Scientist: The target is a thioesterase from Bacteroidota: MEKINLKGIFEFRPRYSETDQMGVVYYGNYATYFEVGRVELLRDLGMSYAKMEKCGTMLPVVHLDMDFKAGAKYDQELVLETLIKELPSRKISFYHTLKNKAGKTLVTGKVVLVFVDTKSFKTKQCPDDLKALLLKASSTQL

The starting nanobody, numbered sequentially along its chain, is: QVQLVESGGGLVQAEGSLRLSCLVSGDLFRSATLGWYRQAPGKQREFVARIAPLGSTKYADSVRGRFTISKDNSKKTLYLQMGSLQPEDTAVYYCRLLYDKEYWGQGTQVTVSS

This is the structural model for those sequences.
């Protein structure tokens, strides 16, 4: 598997409505934060989800895992780091680390998506233009 | 309900300046990343600048050093100070709020004459 190293940053503060009775972010909301992180990373590379869909490629999620090390709280300043560590083939993997402002890891996770043709609904290889963008961005961030 | 309303666009001569404003209603202003995008005729919408909830900023290479993004939390207003404007800066400028999804304003036209 070909290695690359691309990182995206998404900063936010949870709203009160996103917390549960325990006074921390309800765990289901982390999946939404992860989604924003990966969508924004791809947009910064020049390949938004909307553009990919327009060009005939969808990216459904096929795997999600999370490790909850500590709860995030209402209005806490959070930093979500999103990494791509491997050049994609039929699947793309995103690695997430949610930290507080002090750099303490609160949640980690992995999301795997598969490239799917919008007309046939069959899996396919990562589009060549996305692969080129990933390679270019990885060499620039060195 | 989140609404974004841009203002401050107009016609300006090359090397001139403009300040865009975006008034944000609703409860996401402090929580979200805010930004400016632009779209010239026949082109895709492109990133201009963004500001994170804690004030860190990022700029497109094409505007770095000429544009400054800022915000006022008390007024719930995002700003873009545009200096040294060139004809290629001509576009509709859109305010964006990123939190659980993207929220967009309707845009304000900036036209830079030579």
């Amino acid at each position: 598997m070909e290695k690359i190293n691309l990182k995206g940053i998404f900063e936010f503060r949870p709203r009160y409505s996103e917390t549960d009775q325990m006074g921390v972010v309800y765990y289901g909301n982390y999946a939404t934060y992860f989604e924003v992180g990966r969508v924004e990373l791809l947009r910064d590379l020049g390949m938004s989800y909307a553009k990919m869909e327009k060009c005939g490629t969808m990216l459904p999620v096929v795997h999600l895992d999370m490790d909850f090390k500590a709860g995030a709280k209402y209005d806490q300043e959070l930093v979500l780091e999103t990494l791509i560590k491997e050049l994609p083939s039929r699947k793309i993997s995103f690695y997430h680390t949610l930290k507080n402002k002090a750099g303490k890891t609160l949640v980690t996770g992995k999301v795997v998506l598969v490239f799917v043709d919008t007309k046939s609904f069959k899996t396919k290889q990562c589009p060549d233009d996305l692969k080129a963008l990933l390679l270019k961005a990885s060499s620039t961030q060195l | 309900q989140v609404q974004l309303v841009e203002s401050g666009g107009g016609l300006v001569q090359a090397e001139g300046s403009l300040r865009l404003s975006c008034l944000v209603s609703g409860d996401l202003f402090r929580s979200a990343t805010l930004g400016w995008y632009r779209q010239a005729p026949g082109k895709q919408r492109e990133f201009v600048a963004r500001i994170a909830p804690l004030g860190s900023t990022k700029y497109a290479d094409s505007v770095r050093g000429r544009f400054t993004i800022s915000k006022d939390n008390s007024k719930k207003t995002l700003y873009l100070q545009m200096g040294s404007l060139q004809p290629e800066d001509t576009a509709v400028y859109y305010c964006r709020l990123l939190y659980d999804k993207e929220y967009w304003g309707q845009g304000t036209q900036v036209t830079v004459s030579s």

Colleague: Every structure here is a computed model of binder and target, and every outcome is a prediction, not a measurement.

Scientist: The first trial is L28M, in the binder's CDR1. What happens?

Colleague: Predicted affinity falls. In the parent, the best design so far, Leu28 rests against the target's Arg15. With methionine, the binder has no reliable placement on the target. Both residues are hydrophobic, so the branched shape of leucine may be what suits the arginine's hydrocarbon stem.

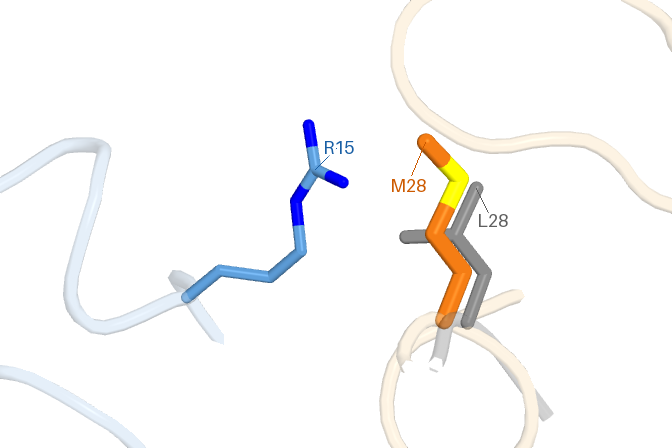
L28M beside target Arg15, with the old side chain gray, the new one orange and target residues blue. These views use one predicted model apiece and draw its polar contacts as dashes; the text counts only contacts that most of the models share.

Scientist: What about S31E, in the same loop?

Colleague: It is predicted to impair binding. Binder Ser31 lies against target Arg13 and hydrogen-bonds to its backbone, including a link between the two main chains. The variant's pose is uncertain. A nearby arginine might seem to invite glutamate, but a long, charged side chain probably fits badly where backbones meet.

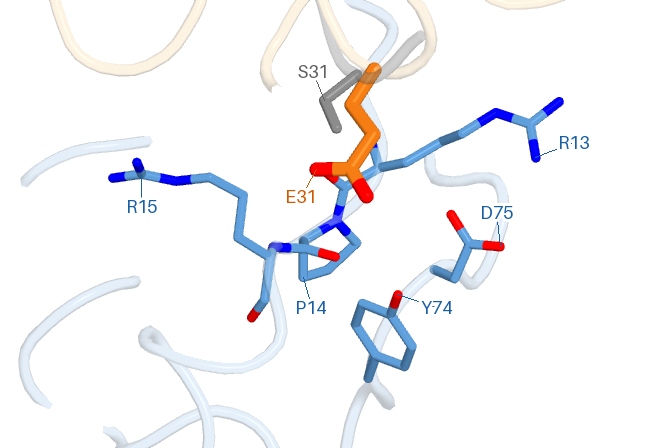
S31E laid onto the parent's pose, with target Arg13, Pro14, Arg15, Tyr74 and Asp75.

Scientist: And D100S, in CDR3?

Colleague: The predicted effect is negative. Binder Asp100 only grazes the target's Thr32 and Val36, yet the serine variant cannot be placed with confidence. Such light contacts don't explain the loss.

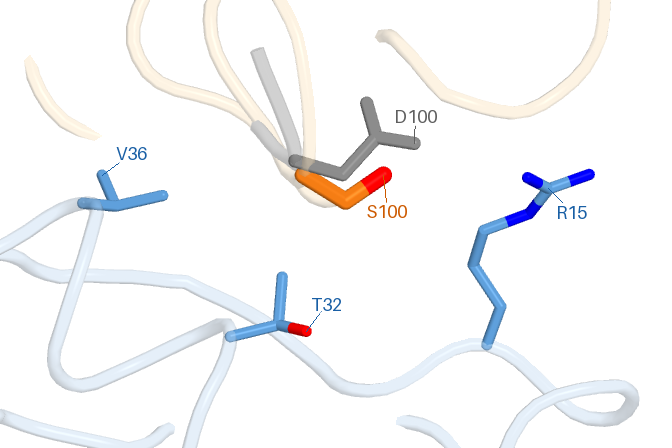
D100S near target Arg15, Thr32 and Val36.

Scientist: How do L98V and Y99R fare together in CDR3?

Colleague: They give a poorer predicted binder, with no dependable pose. The parent's Leu98 sits against target Phe10, Val36 and Glu40. Its Tyr99 fits among target Phe12, Arg15 and Glu18, hydrogen-bonding to Glu18 and the backbone of Arg13 and Arg15. Valine has less reach, and arginine would put positive charge near Arg15, so either edit could be responsible.

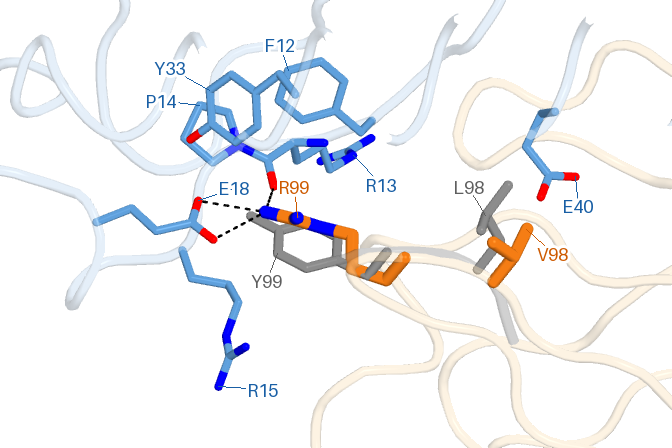
L98V and Y99R with target residues including Phe12, Arg13, Arg15, Glu18 and Glu40.

Scientist: What does A52V do in CDR2?

Colleague: Predicted affinity is lower. The methyl group of binder Ala52 touches Glu11, on a target strand, and with valine the complex is no longer well defined. There may be too little room against that strand for a branched side chain.

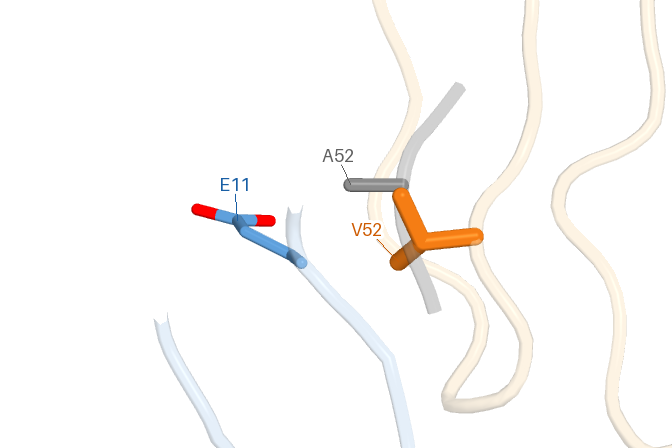
A52V next to target Glu11.

Scientist: Back in CDR1, how does R30Y compare with the parent?

Colleague: It is predicted to impair binding. Binder Arg30 forms a salt bridge with target Asp75, although it also sits near the positive Arg13. Tyrosine would remove both attraction and repulsion, and the variant finds no convincing pose. The bridge may be worth more than the repulsion costs.

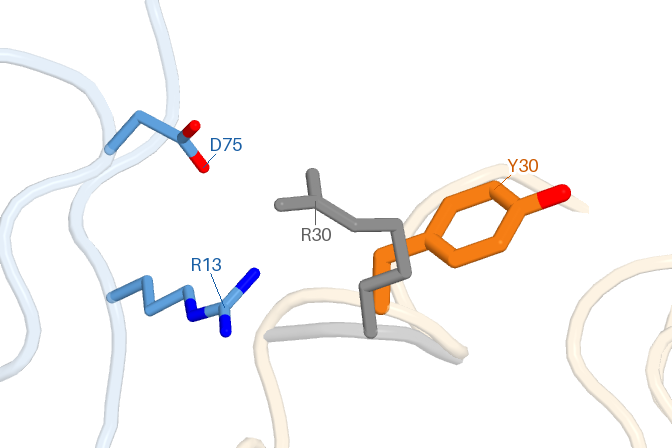
R30Y with target Arg13 and Asp75.

Scientist: And A52D, in CDR2?

Colleague: Predicted affinity falls, and the binder's placement becomes unreliable. Where alanine touches target Glu11, aspartate would add bulk and bring two negative charges together. Both are plausible penalties, though the valine result suggests that size alone can matter.

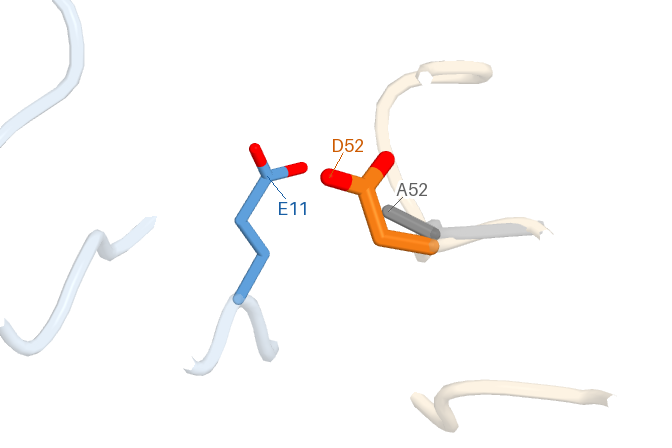
A52D superimposed on the parent's pose beside target Glu11.

Scientist: What comes of pairing L98Y with Y99D?

Colleague: The predicted effect is negative, and the new contacts are uncertain. Tyrosine may be too large for the spot that binder Leu98 fills between target Phe10, Val36 and Glu40. Aspartate at 99 gives up the ring that meets target Phe12 and would place an acid near Glu18. The trial can't separate these effects.

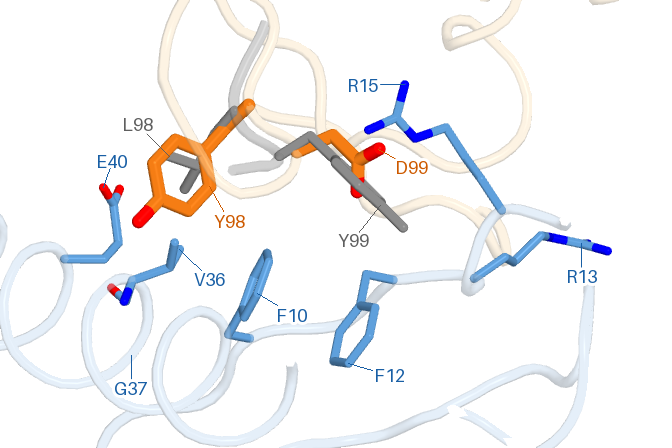
L98Y and Y99D laid onto the parent's pose, with target residues including Phe10, Phe12, Arg15, Val36 and Glu40.

Scientist: Suppose R50S in CDR2 comes with L98I in CDR3?

Colleague: That variant is a poorer predicted binder and has no settled pose. The parent's Arg50 makes salt bridges with Glu40 and Asp44 on a target helix, which serine cannot replace. Isoleucine keeps position 98 hydrophobic, but its different branching could disturb the fit against target Phe10 and Val36, so it can't be assumed harmless.

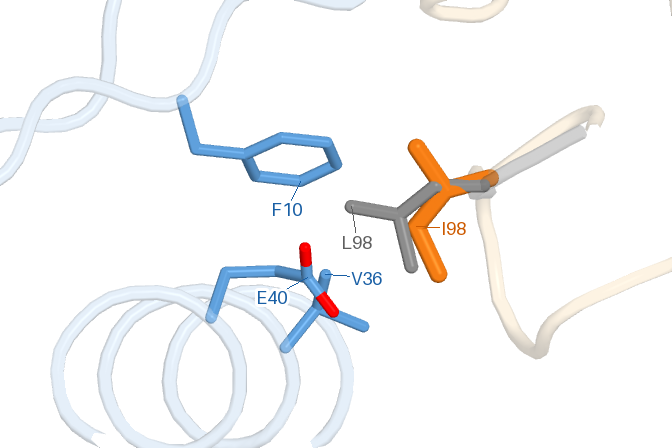
L98I with target Phe10, Val36 and Glu40.

Scientist: How about R50N with L54F, both in CDR2?

Colleague: Predicted affinity is lower, and the models leave the binder's position in doubt. Neutral asparagine cannot keep the salt bridges to target Glu40 and Asp44. Phenylalanine also puts a rigid ring where binder Leu54 leans on target Glu77. Lost charge would fit both trials at position 50, but neither isolates it.

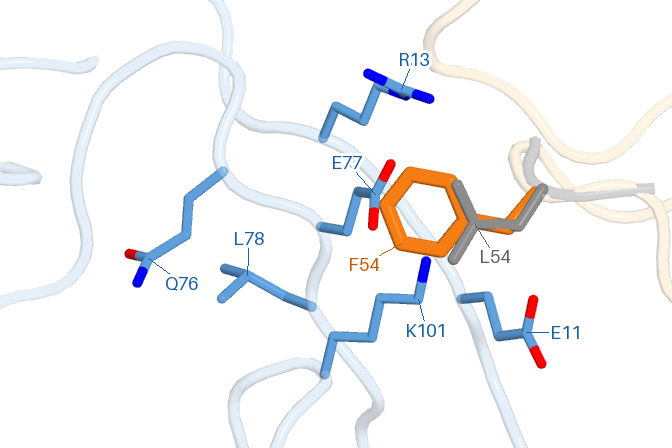
L54F overlaid on the parent's pose, with target residues including Glu11, Glu77 and Lys101.

Scientist: What is the effect of Y99W and E102W in CDR3?

Colleague: Together they are predicted to impair binding, with no trustworthy pose. Tryptophan keeps position 99 aromatic, but it is larger and lacks tyrosine's hydroxyl, the likely partner of target Glu18. Replacing binder Glu102 removes a salt bridge with target Arg43, along with an unfavorable approach to Glu40. Added bulk or lost polar contacts at either site could explain it.

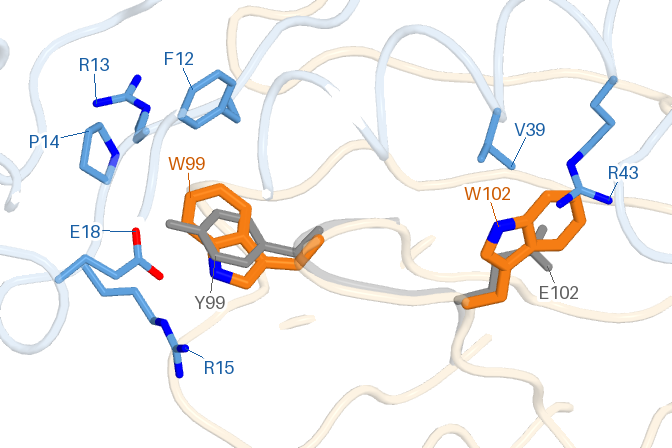
Y99W and E102W laid onto the parent's pose, with target residues including Phe12, Arg15, Glu18 and Arg43.

Scientist: And A52G, in CDR2?

Colleague: Predicted affinity rises sharply, and this variant becomes the parent. Alanine presses against target Glu11, whereas glycine hardly reaches it. Since valine and aspartate both fare worse than alanine, even a methyl group may hold the loop away from its best fit. Glycine's extra backbone freedom could also help. Nearby, binder Leu54 now touches Glu11 as well as Glu77.

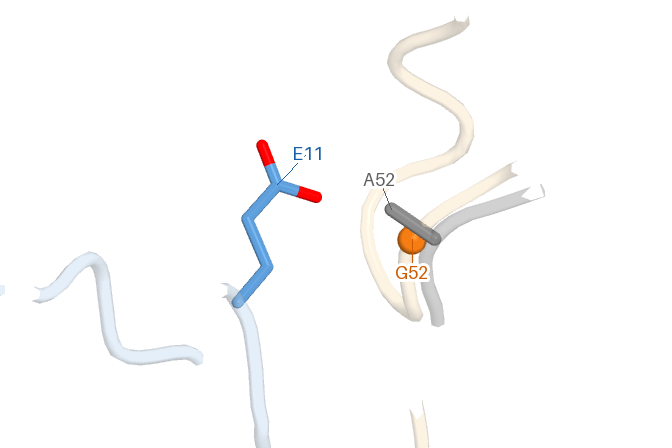
A52G beside target Glu11.

Scientist: On that parent, what do R50Y and S56R do in CDR2?

Colleague: The predicted effect is negative. Binder Arg56 replaces serine's hydrogen bond to target Glu11 with a salt bridge and lies against Ile9 and Glu11. Binder Ser31 also regains a hydrogen bond to the backbone of target Arg13. However, Tyr50 makes no lasting contact with the target, so the bridges to Glu40 and Asp44 are gone. That loss seems to outweigh the gains.

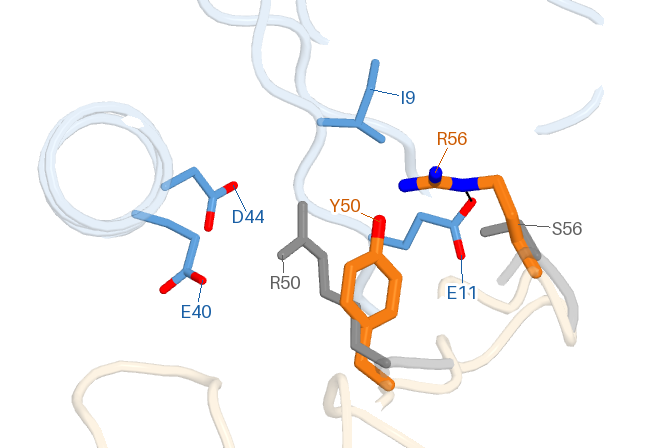
R50Y and S56R with target Ile9, Glu11, Glu40 and Asp44.

Scientist: What about L54N in CDR2 with L98P in CDR3?

Colleague: Predicted affinity falls steeply, and no clear pose emerges. Asparagine offers less nonpolar surface where binder Leu54 meets target Glu11 and Glu77. Proline probably can't fill leucine's place against target Phe10, Val36 and Glu40, and it may distort the CDR3 backbone. Either edit or both could account for the drop.

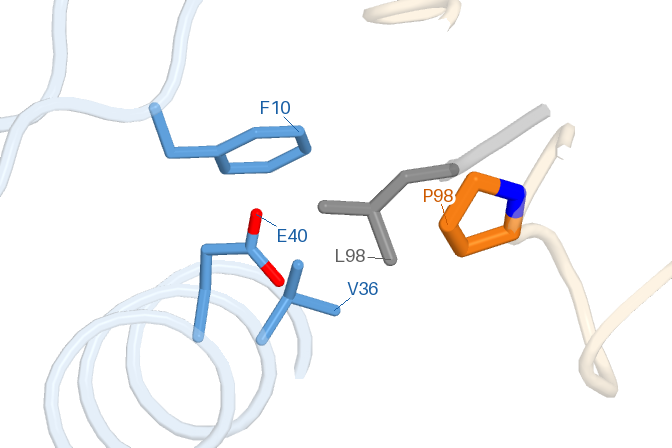
L98P superimposed on the parent's pose, with target Phe10, Val36 and Glu40.

Scientist: And R30Y combined with L54Y?

Colleague: This is a far poorer predicted binder, whose placement is unresolved. In the parent, Arg30 bridges to target Asp75 and hydrogen-bonds through its backbone to Arg13, while Leu54 contacts target Glu11 and Glu77. R30Y is unfavorable alone on the starting design, so it probably contributes here. The share due to L54Y is unknown.

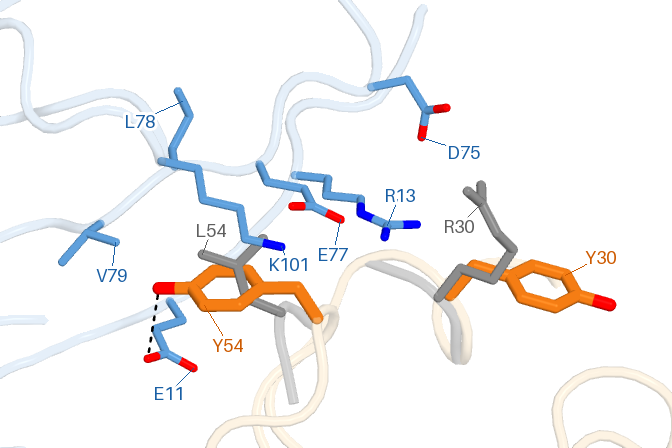
R30Y and L54Y with target residues including Glu11, Arg13, Asp75 and Glu77.

Scientist: How do S31N in CDR1 and P53V in CDR2 turn out?

Colleague: They are predicted to improve binding greatly, and both join A52G in the parent. Binder Asn31 keeps serine's contacts with target Arg13 and adds a hydrogen bond to its backbone. Binder Val53 still lies along target Glu11, Phe12 and Arg13, now reaches Glu77, and switches its backbone hydrogen bond from Arg13 to Glu11. The binder's Leu54 gains a backbone hydrogen bond to target Glu11 and a contact with Lys101, and its Thr33 settles against target Phe10.

Replacing proline frees a backbone NH and may let CDR2 fit the strand more closely. Asparagine, unlike glutamate, is neutral and can donate hydrogen bonds. Neither edit appears alone, so the credit belongs to the pair.

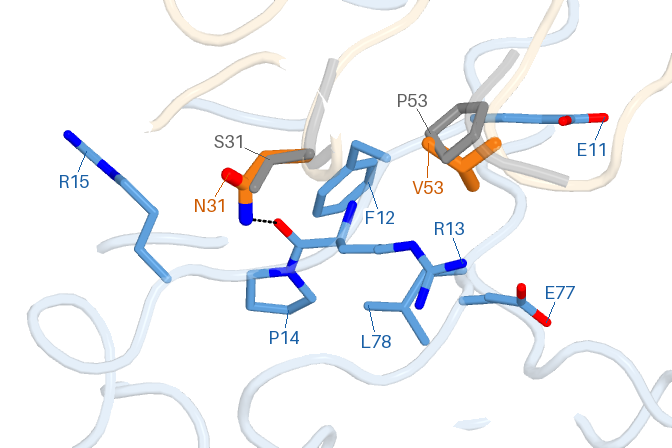
S31N and P53V with target residues including Glu11, Phe12, Arg13 and Glu77.

Scientist: What does R96E do in CDR3?

Colleague: Predicted affinity is lower. Binder Arg96 forms a salt bridge with target Glu40 while sitting near the positive Arg43. Glutamate loses that bridge, forms none with Arg43 and faces the negative Glu40 instead. A new hydrogen bond from binder Gln44 to target Lys51 apparently doesn't compensate.

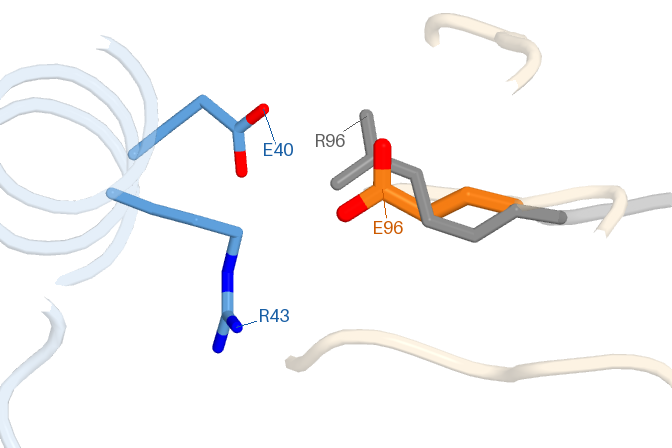
R96E near target Glu40 and Arg43.

Scientist: Which design is best overall?

Colleague: The one carrying S31N, A52G and P53V. It is a far better predicted binder than the start, with a confidently modeled interface: QVQLVESGGGLVQAEGSLRLSCLVSGDLFRNATLGWYRQAPGKQREFVARIGVLGSTKYADSVRGRFTISKDNSKKTLYLQMGSLQPEDTAVYYCRLLYDKEYWGQGTQVTVSS

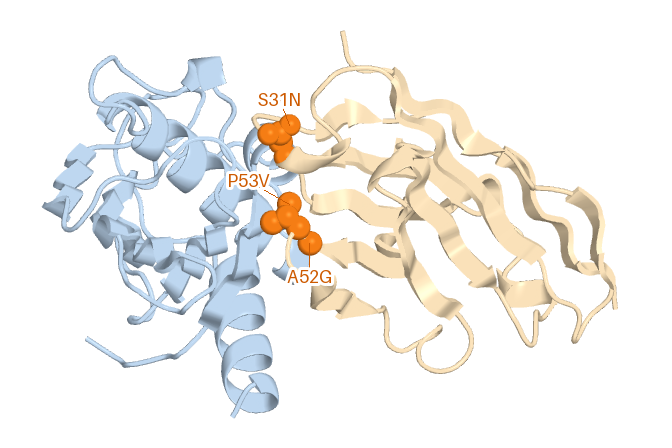
The final complex, with the target pale blue, the binder pale orange and side chains that differ from the start as orange spheres.

Scientist: So what does this target want from a binder?

Colleague: The predictions favor a close, hydrogen-bonded fit along the target's stretch from Phe10 to Arg15. On the binder, that means glycine at 52, with neutral, polar Asn31 and Val53 as a pair, supported by Thr33 and Ser56 at target Glu11. They also favor keeping leucines at 28, 54 and 98 for packing, and Tyr99 for its ring and hydrogen bonds.

Around that core, the models favor complementary charges: binder Arg50 and Arg96 facing the acidic patch of target Glu40 and Asp44, binder Arg30 facing Asp75, and binder Glu102 facing Arg43. Binder Asp100 is also preferred to serine, for unclear reasons. The evidence for binder positions 50, 54, 56, 98, 99 and 102 is less direct, because they change only in paired edits.

The predictions disfavor bulk at 52, acidic side chains at 31, 52 or 96, and trading a salt bridge for an aromatic ring, even when that removes a nearby repulsion.